Substitutions in a minibinder designed against a bacterial CoA pyrophosphatase

The starting design was a 63-residue minibinder that lay along an exposed strand of its target, a bacterial CoA pyrophosphatase. All structures here were predicted, and every effect on binding is a computed judgement of the modelled interface, not a measurement.

Target sequence: MTEQQLATALANHKYQPLFFPGGVRAAVLCPLFIHEDEAHLLLIKRSQELRHHKGEISFPGGVKDGHDNSLLDTCLRETEEEVGIRSEDITIIGRLDEVNTTTGFLVSPFLGLIPHPYPFQLNSGEVEHLITVPIAKFAETSCQYEFYYFNGRRLIPLIAYRIDNQIIWGATARVIEKLVAMLRKCQLLTGAA

Starting binder sequence: MSEEIKEILKALKENYNIALVKDKNGEFYVIAADADPSKLIKMFVEHGGEKLTKEEFDELLKI

The two are predicted to dock like this:
Amino acid sequence: MTEQQLATALANHKYQPLFFPGGVRAAVLCPLFIHEDEAHLLLIKRSQELRHHKGEISFPGGVKDGHDNSLLDTCLRETEEEVGIRSEDITIIGRLDEVNTTTGFLVSPFLGLIPHPYPFQLNSGEVEHLITVPIAKFAETSCQYEFYYFNGRRLIPLIAYRIDNQIIWGATARVIEKLVAMLRKCQLLTGAA
Amino acid sequence: MSEEIKEILKALKENYNIALVKDKNGEFYVIAADADPSKLIKMFVEHGGEKLTKEEFDELLKI
Repeated sequence: MTEQQLATALANHKYQPLFFPGGVRAAVLCPLFIHEDEAHLLLIKRSQELRHHKGEISFPGGVKDGHDNSLLDTCLRETEEEVGIRSEDITIIGRLDEVNTTTGFLVSPFLGLIPHPYPFQLNSGEVEHLITVPIAKFAETSCQYEFYYFNGRRLIPLIAYRIDNQIIWGATARVIEKLVAMLRKCQLLTGAA
Repeated sequence: MSEEIKEILKALKENYNIALVKDKNGEFYVIAADADPSKLIKMFVEHGGEKLTKEEFDELLKI
């Protein structure tokens, strides 16, 4: 897989916005790079010192604030704040379908190519460490779990991924699921399970 | 309906934190604990859950 193939696939993808009135708008960057002809995702392990989402695996990103002119500005600002990737070093190549969280967030995922290697500067108040995963790994059924969580009223379907000893769930897992599905549709993944 | 299914249904109605799981091998499980969704997922991956037949799993999905 090359950067051009990946960019072409995403340029042809028509992302689906989600109608979620009253939801808090958030944006994430899905940082991508090609290494040894494979696309890799960059993820962060959230700091254990956080009030919410402590120790979770997520994409860089956050809530839109009053200084952001767009959700793109949100994802770029938060990415630089959290992991030190300068906006000028990110090439935005597309968007994925929006997802909502059980906590009332509406998340807009942006896909961006980053240089590899990169001199990251981690914000230790937000980020414990970085995690890099070949995207094809998520397409393997051996890492996938289908959960149906009972919230007291109904069963809610959840997907989770186990990568080594890390568990990826929630909005992050749903975004990854959509990315994998799009790449399979474009025949850019070689490892069907 | 097995007695195990009846106990699971009772637990669901009492609002315990319960998840039904289809694992990587296509096997079916239930797990319950006083834990939020992230902890239930982690507990299942680390310790497993109570095994179900496909019929039991499908019946519980109908709730």

The binder's first strand paired with the target through backbone hydrogen bonds from Ile18, Leu20 and Lys22 to target Phe150, Tyr148 and Glu146, respectively. On one face of this shared sheet, the binder's second helix covered target Tyr145, Phe147, Tyr149, Ile167 and Trp169. On the other, its first and third helices met target Phe150 and Tyr148. Each mutant carried one substitution in the binder and was compared with the running best, initially the starting design.

1. Ile18→Leu altered a first-strand residue whose backbone was hydrogen-bonded to target Phe150. The mutant was predicted to associate less readily than the running best and was set aside. It could not be placed reliably on the target, so no contacts were available to explain the decline.

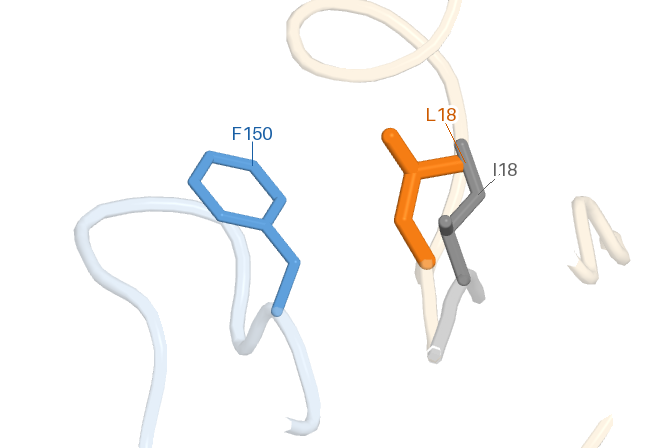
Ile18→Leu near target Phe150, with the mutant overlaid on the earlier design's pose; in close-ups the old side chain is gray, the new one orange and target residues blue. These views use one predicted model apiece and draw its polar contacts as dashes; some don't hold up in repeat predictions, and the text doesn't count them.

2. Val21→Arg replaced a first-strand side chain that rested against target Phe147. Introducing it decreased the predicted affinity, and the starting design was retained. The binding mode was again uncertain. A long, charged side chain may have been hard to accommodate where a compact hydrocarbon had met an aromatic ring.

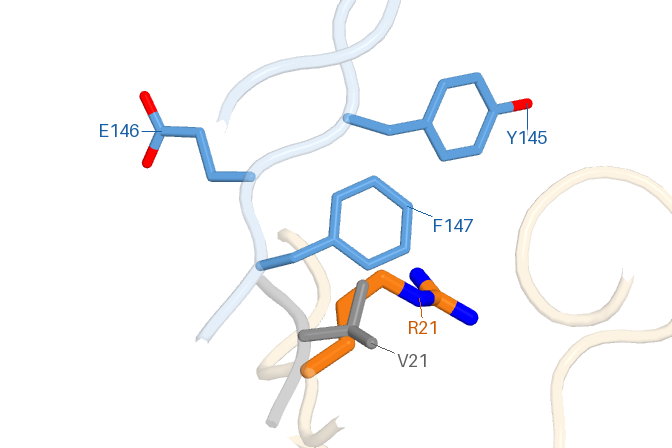
Val21→Arg with target Tyr145, Glu146 and Phe147.

3. Val45→Phe changed a second-helix residue that touched only Ile167 of the target. With this substitution, the modelled complex seemed far more tightly bound, and the mutant became the running best. Phe45 kept that contact and also reached target Tyr145, Phe147 and Ala160. The ring probably filled a hydrophobic recess that valine was too short to occupy, burying more nonpolar surface.

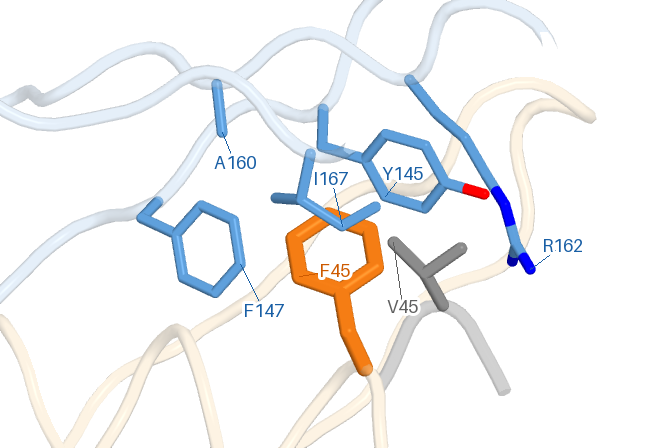
Val45→Phe with target Tyr145, Phe147, Ala160, Arg162 and Ile167.

4. Pro37→Leu, early in the second helix, replaced a residue lying against target Tyr149. The mutant was predicted to associate more readily and was carried forward, with Phe45, as the running best. Leu37 touched both Tyr149 and Leu158 of the target, although binder Asn17 lost its hydrogen bond to Tyr149. The added hydrophobic contact plausibly outweighed the loss of that bond.

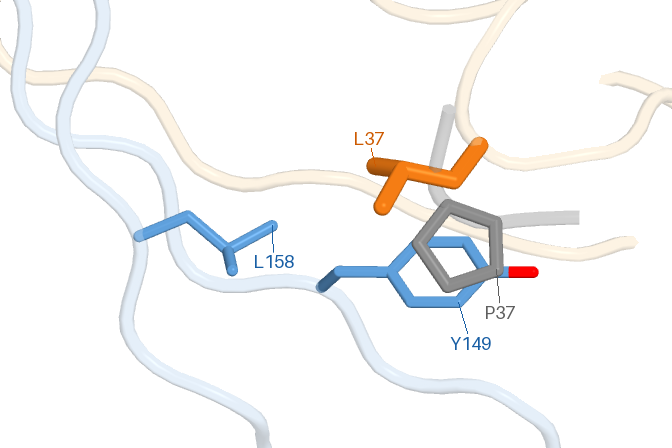
Pro37→Leu with target Tyr149 and Leu158.

5. Phe45→Ala removed a ring that, in the running best, contacted target Tyr145, Phe147, Ala160, Arg162 and Ile167. Introducing alanine sharply decreased the predicted affinity, so Phe45 stayed. Ala45 still touched Ile167 and made a backbone hydrogen bond to Arg162, while contacts shifted around binder Val21 and Lys24. None of this appeared to compensate for the vacated recess, consistent with the earlier advantage of phenylalanine over valine.

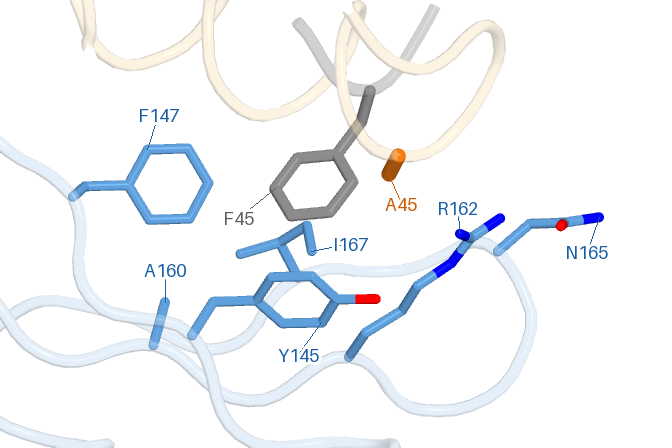
Phe45→Ala with target Tyr145, Phe147, Ala160, Arg162, Asn165 and Ile167.

6. Val21→Asn placed a small amide at the strand position adjoining target Phe147. With it, the modelled complex seemed more loosely bound, and valine was kept. Asn21 still touched Phe147 and hydrogen-bonded to the backbone of target Glu146, but binder Lys22 lost both its backbone bond and its packing with that glutamate. Smaller shifts occurred elsewhere. Together with the arginine result, this suggested that the position suited a nonpolar residue, and valine's preference for strands may also have helped.

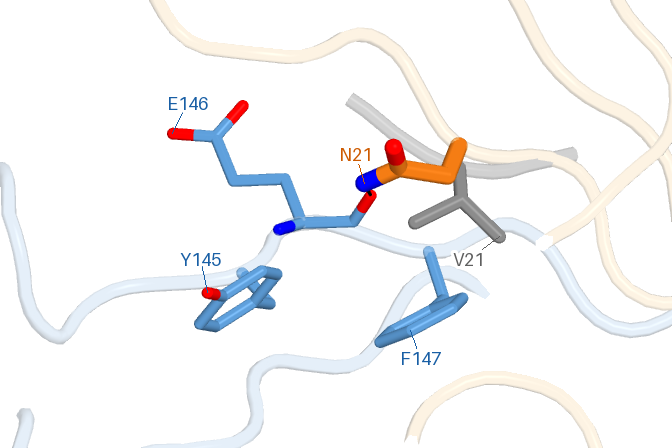
Val21→Asn with target Tyr145, Glu146 and Phe147.

7. Ile18→Leu, at the residue paired with the backbone of target Phe150, was now made in the design carrying Leu37 and Phe45. The mutant was predicted to associate about as readily as the running best, which was retained. Leu18 preserved the hydrogen bond and added side-chain contact with Phe150. The improved second helix may have let the interface tolerate a change that the starting design could not, but leucine showed no advantage in either setting.

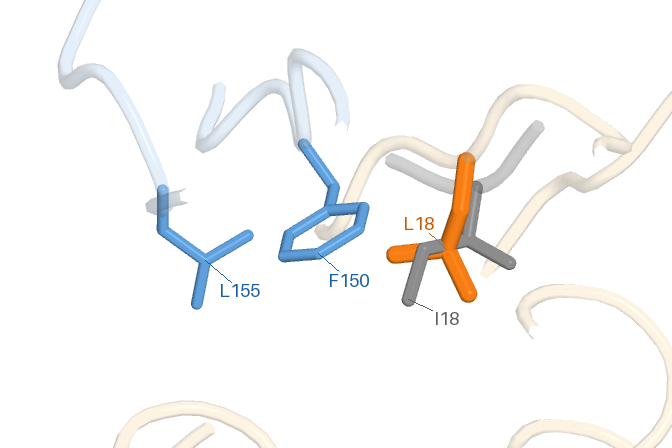
Ile18→Leu with target Phe150 and Leu155.

8. Ala19→Leu enlarged a first-strand residue that only grazed target Phe147, Tyr148 and Tyr149. Introducing it left the predicted affinity essentially unchanged, and it was not adopted. Leu19 settled against Phe147 and Tyr149, and binder Asn17 regained its hydrogen bond to Tyr149. However, binder Lys24 lost a backbone bond to target Gln144, and binder Phe45 lost contact with target Ala160. The gains and losses may have cancelled.

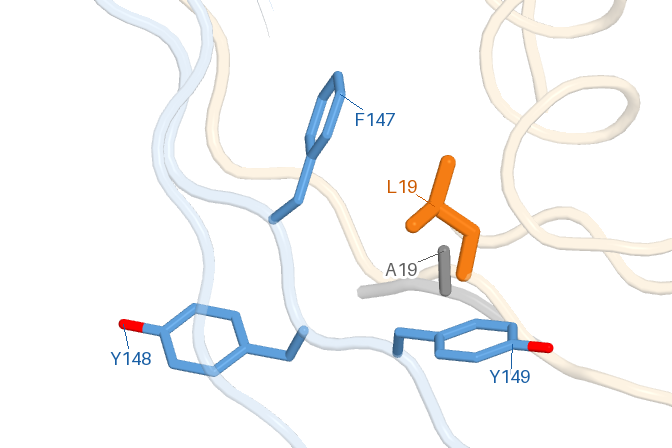
Ala19→Leu with target Phe147, Tyr148 and Tyr149.

9. Leu12→Val shortened a first-helix side chain that leaned on target Phe150. With valine, the modelled complex seemed about as tightly bound, and the running best stood. Val12 still reached Phe150, suggesting that either aliphatic residue was sufficient to cover the ring.

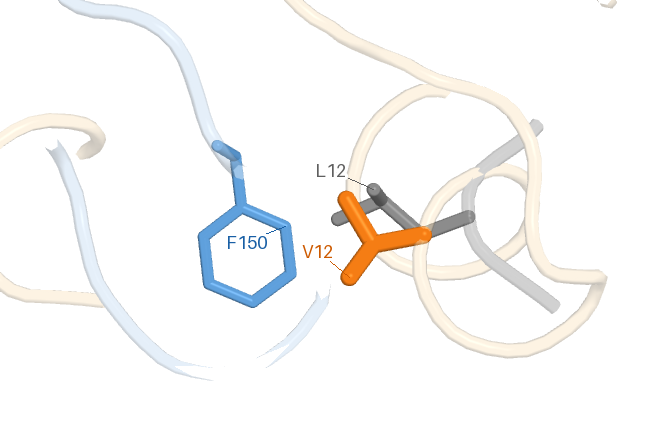
Leu12→Val with target Phe150.

10. Lys22→Arg exchanged basic residues at a strand position that both touched target Glu146 and bonded to its backbone. The mutant was predicted to associate about as readily as the running best and was not taken further. Arg22 kept both interactions and added a salt bridge to Glu146. Exposed ion pairs often contribute little because water competes for both charges, which may have been the case here.

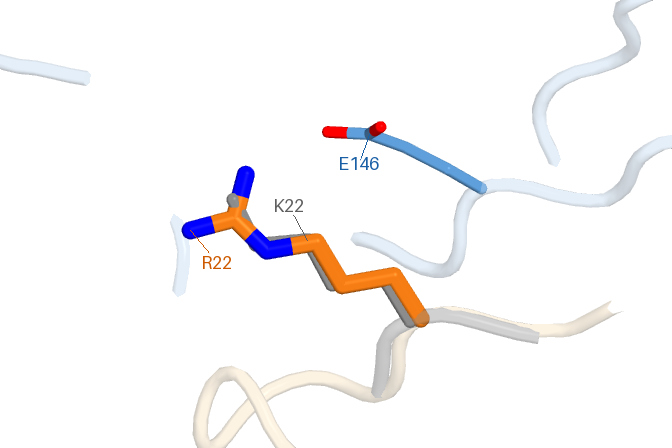
Lys22→Arg with target Glu146.

11. Lys22→Ile removed the positive charge from the same partner of target Glu146. Introducing it had little effect on the predicted affinity, and lysine remained. Ile22 retained the backbone bond and the packing with Glu146, and also touched target Tyr148. Since lysine, arginine and isoleucine performed alike, backbone pairing probably mattered more here than charge.

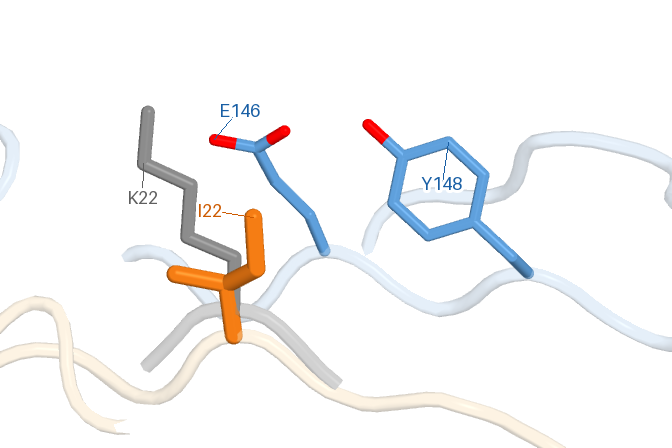
Lys22→Ile with target Glu146 and Tyr148.

12. Lys24→Ile changed a loop residue that contacted target Ser142 and Tyr145 and made a backbone hydrogen bond to target Gln144. With this substitution, the modelled complex seemed just as tightly bound, leaving the running best in place. Ile24 lay along the target from Ser142 to Tyr145 but lacked the hydrogen bond. At this edge of the interface, broader packing may simply have substituted for it.

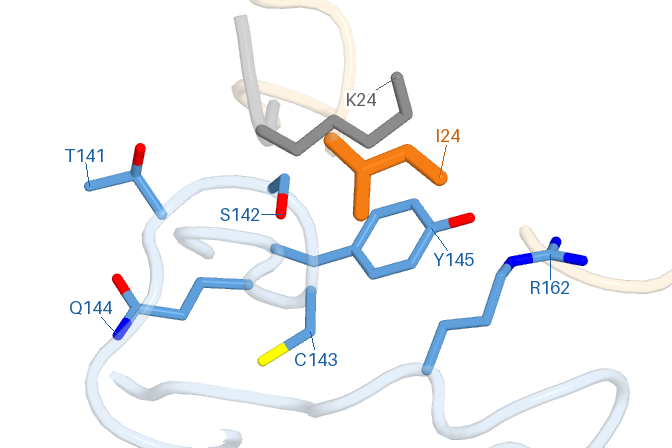
Lys24→Ile with target Thr141, Ser142, Cys143, Gln144, Tyr145 and Arg162.

13. Leu20→Gln put a polar side chain on the strand residue whose backbone paired with target Tyr148. The mutant was predicted to associate far less readily than the running best and was discarded. The backbone bond survived, and the only contact change was that binder Lys13 replaced Leu12 against target Phe150. This did not readily explain so large an effect. Leucine may have supported the hydrophobic packing between the binder's strand and its flanking helices, where an amide would be costly to bury.

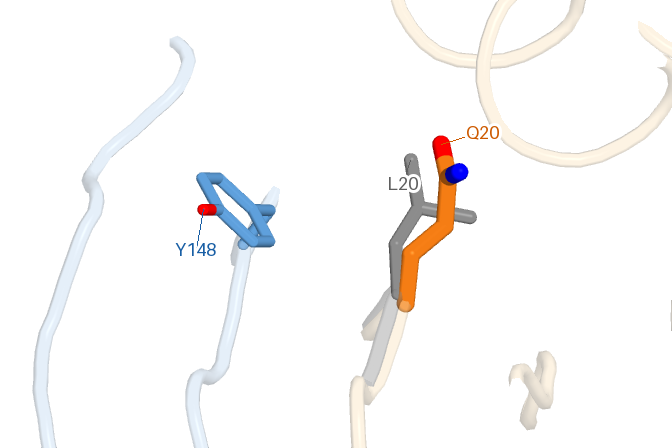
Leu20→Gln with target Tyr148.

14. Lys24→Ala truncated the loop residue beside target Ser142, Gln144 and Tyr145. Introducing alanine left the predicted affinity about the same, and the running best was kept. Ala24 maintained all three interactions, including the backbone bond. As with isoleucine, the result implied that lysine's length and charge contributed little.

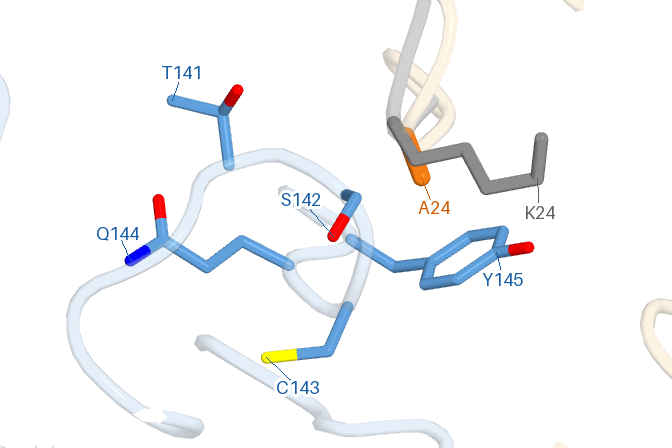
Lys24→Ala with target Thr141, Ser142, Cys143, Gln144 and Tyr145.

15. Leu61→Ala trimmed a third-helix side chain that sat against target Tyr148 and Leu155. With alanine, the modelled complex seemed more loosely bound, so leucine was retained. Ala61 no longer reached Tyr148 and only brushed Leu155. Binder Leu20 gained contact with Tyr148, but this apparently did not replace the lost hydrophobic cover.

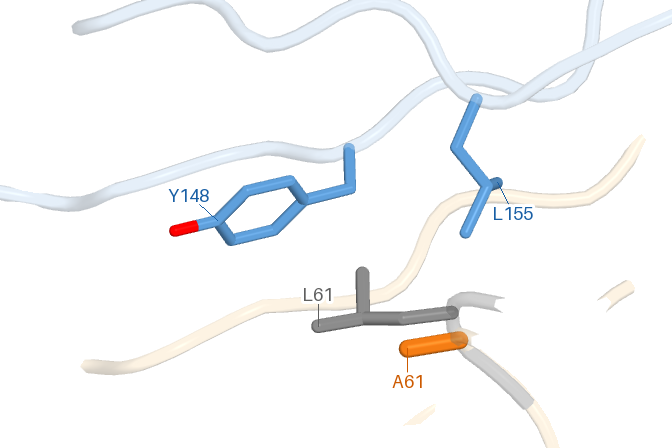
Leu61→Ala with target Tyr148 and Leu155.

The best design overall was mutant 4, which combined Val45→Phe and Pro37→Leu. Its interface was modelled with confidence, and it was predicted to bind far better than the starting design.

Final binder sequence: MSEEIKEILKALKENYNIALVKDKNGEFYVIAADADLSKLIKMFFEHGGEKLTKEEFDELLKI

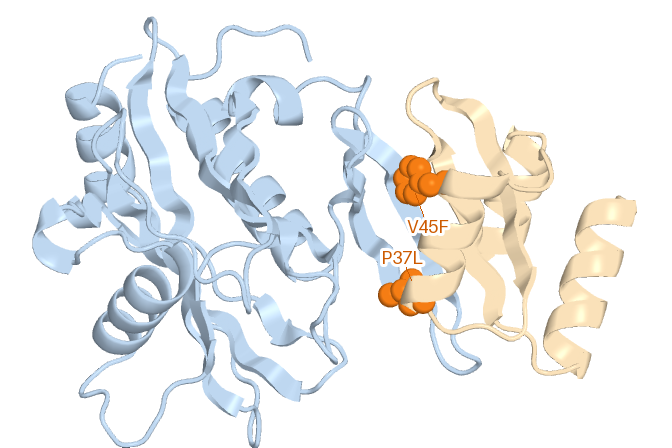
The whole final complex, with the target in pale blue, the binder in pale orange and the side chains that differ from the start as orange spheres.

Overall, the predictions favored a binder that paired its backbone with the target strand from Glu146 to Phe150 and covered both faces with hydrophobic side chains. The largest gain came from a bulky aromatic at binder position 45, reaching target Tyr145, Phe147, Ala160, Arg162 and Ile167. Leucine was favored over proline at position 37, against target Tyr149 and Leu158, and over alanine at position 61, against target Tyr148 and Leu155. The binder's strand fared best with nonpolar Leu20 and Val21. Binder Ile41, Phe44 and Phe57 also lay on the target's aromatic rings, but were not varied.

Binder positions 12, 19, 22 and 24 tolerated the alternatives tried, as did position 18 once the second helix had been improved, but neither extra packing nor a salt bridge at these sites brought a predicted gain. The predictions argued against small side chains at positions 45 and 61, a polar one at position 20, and polar or charged ones at position 21.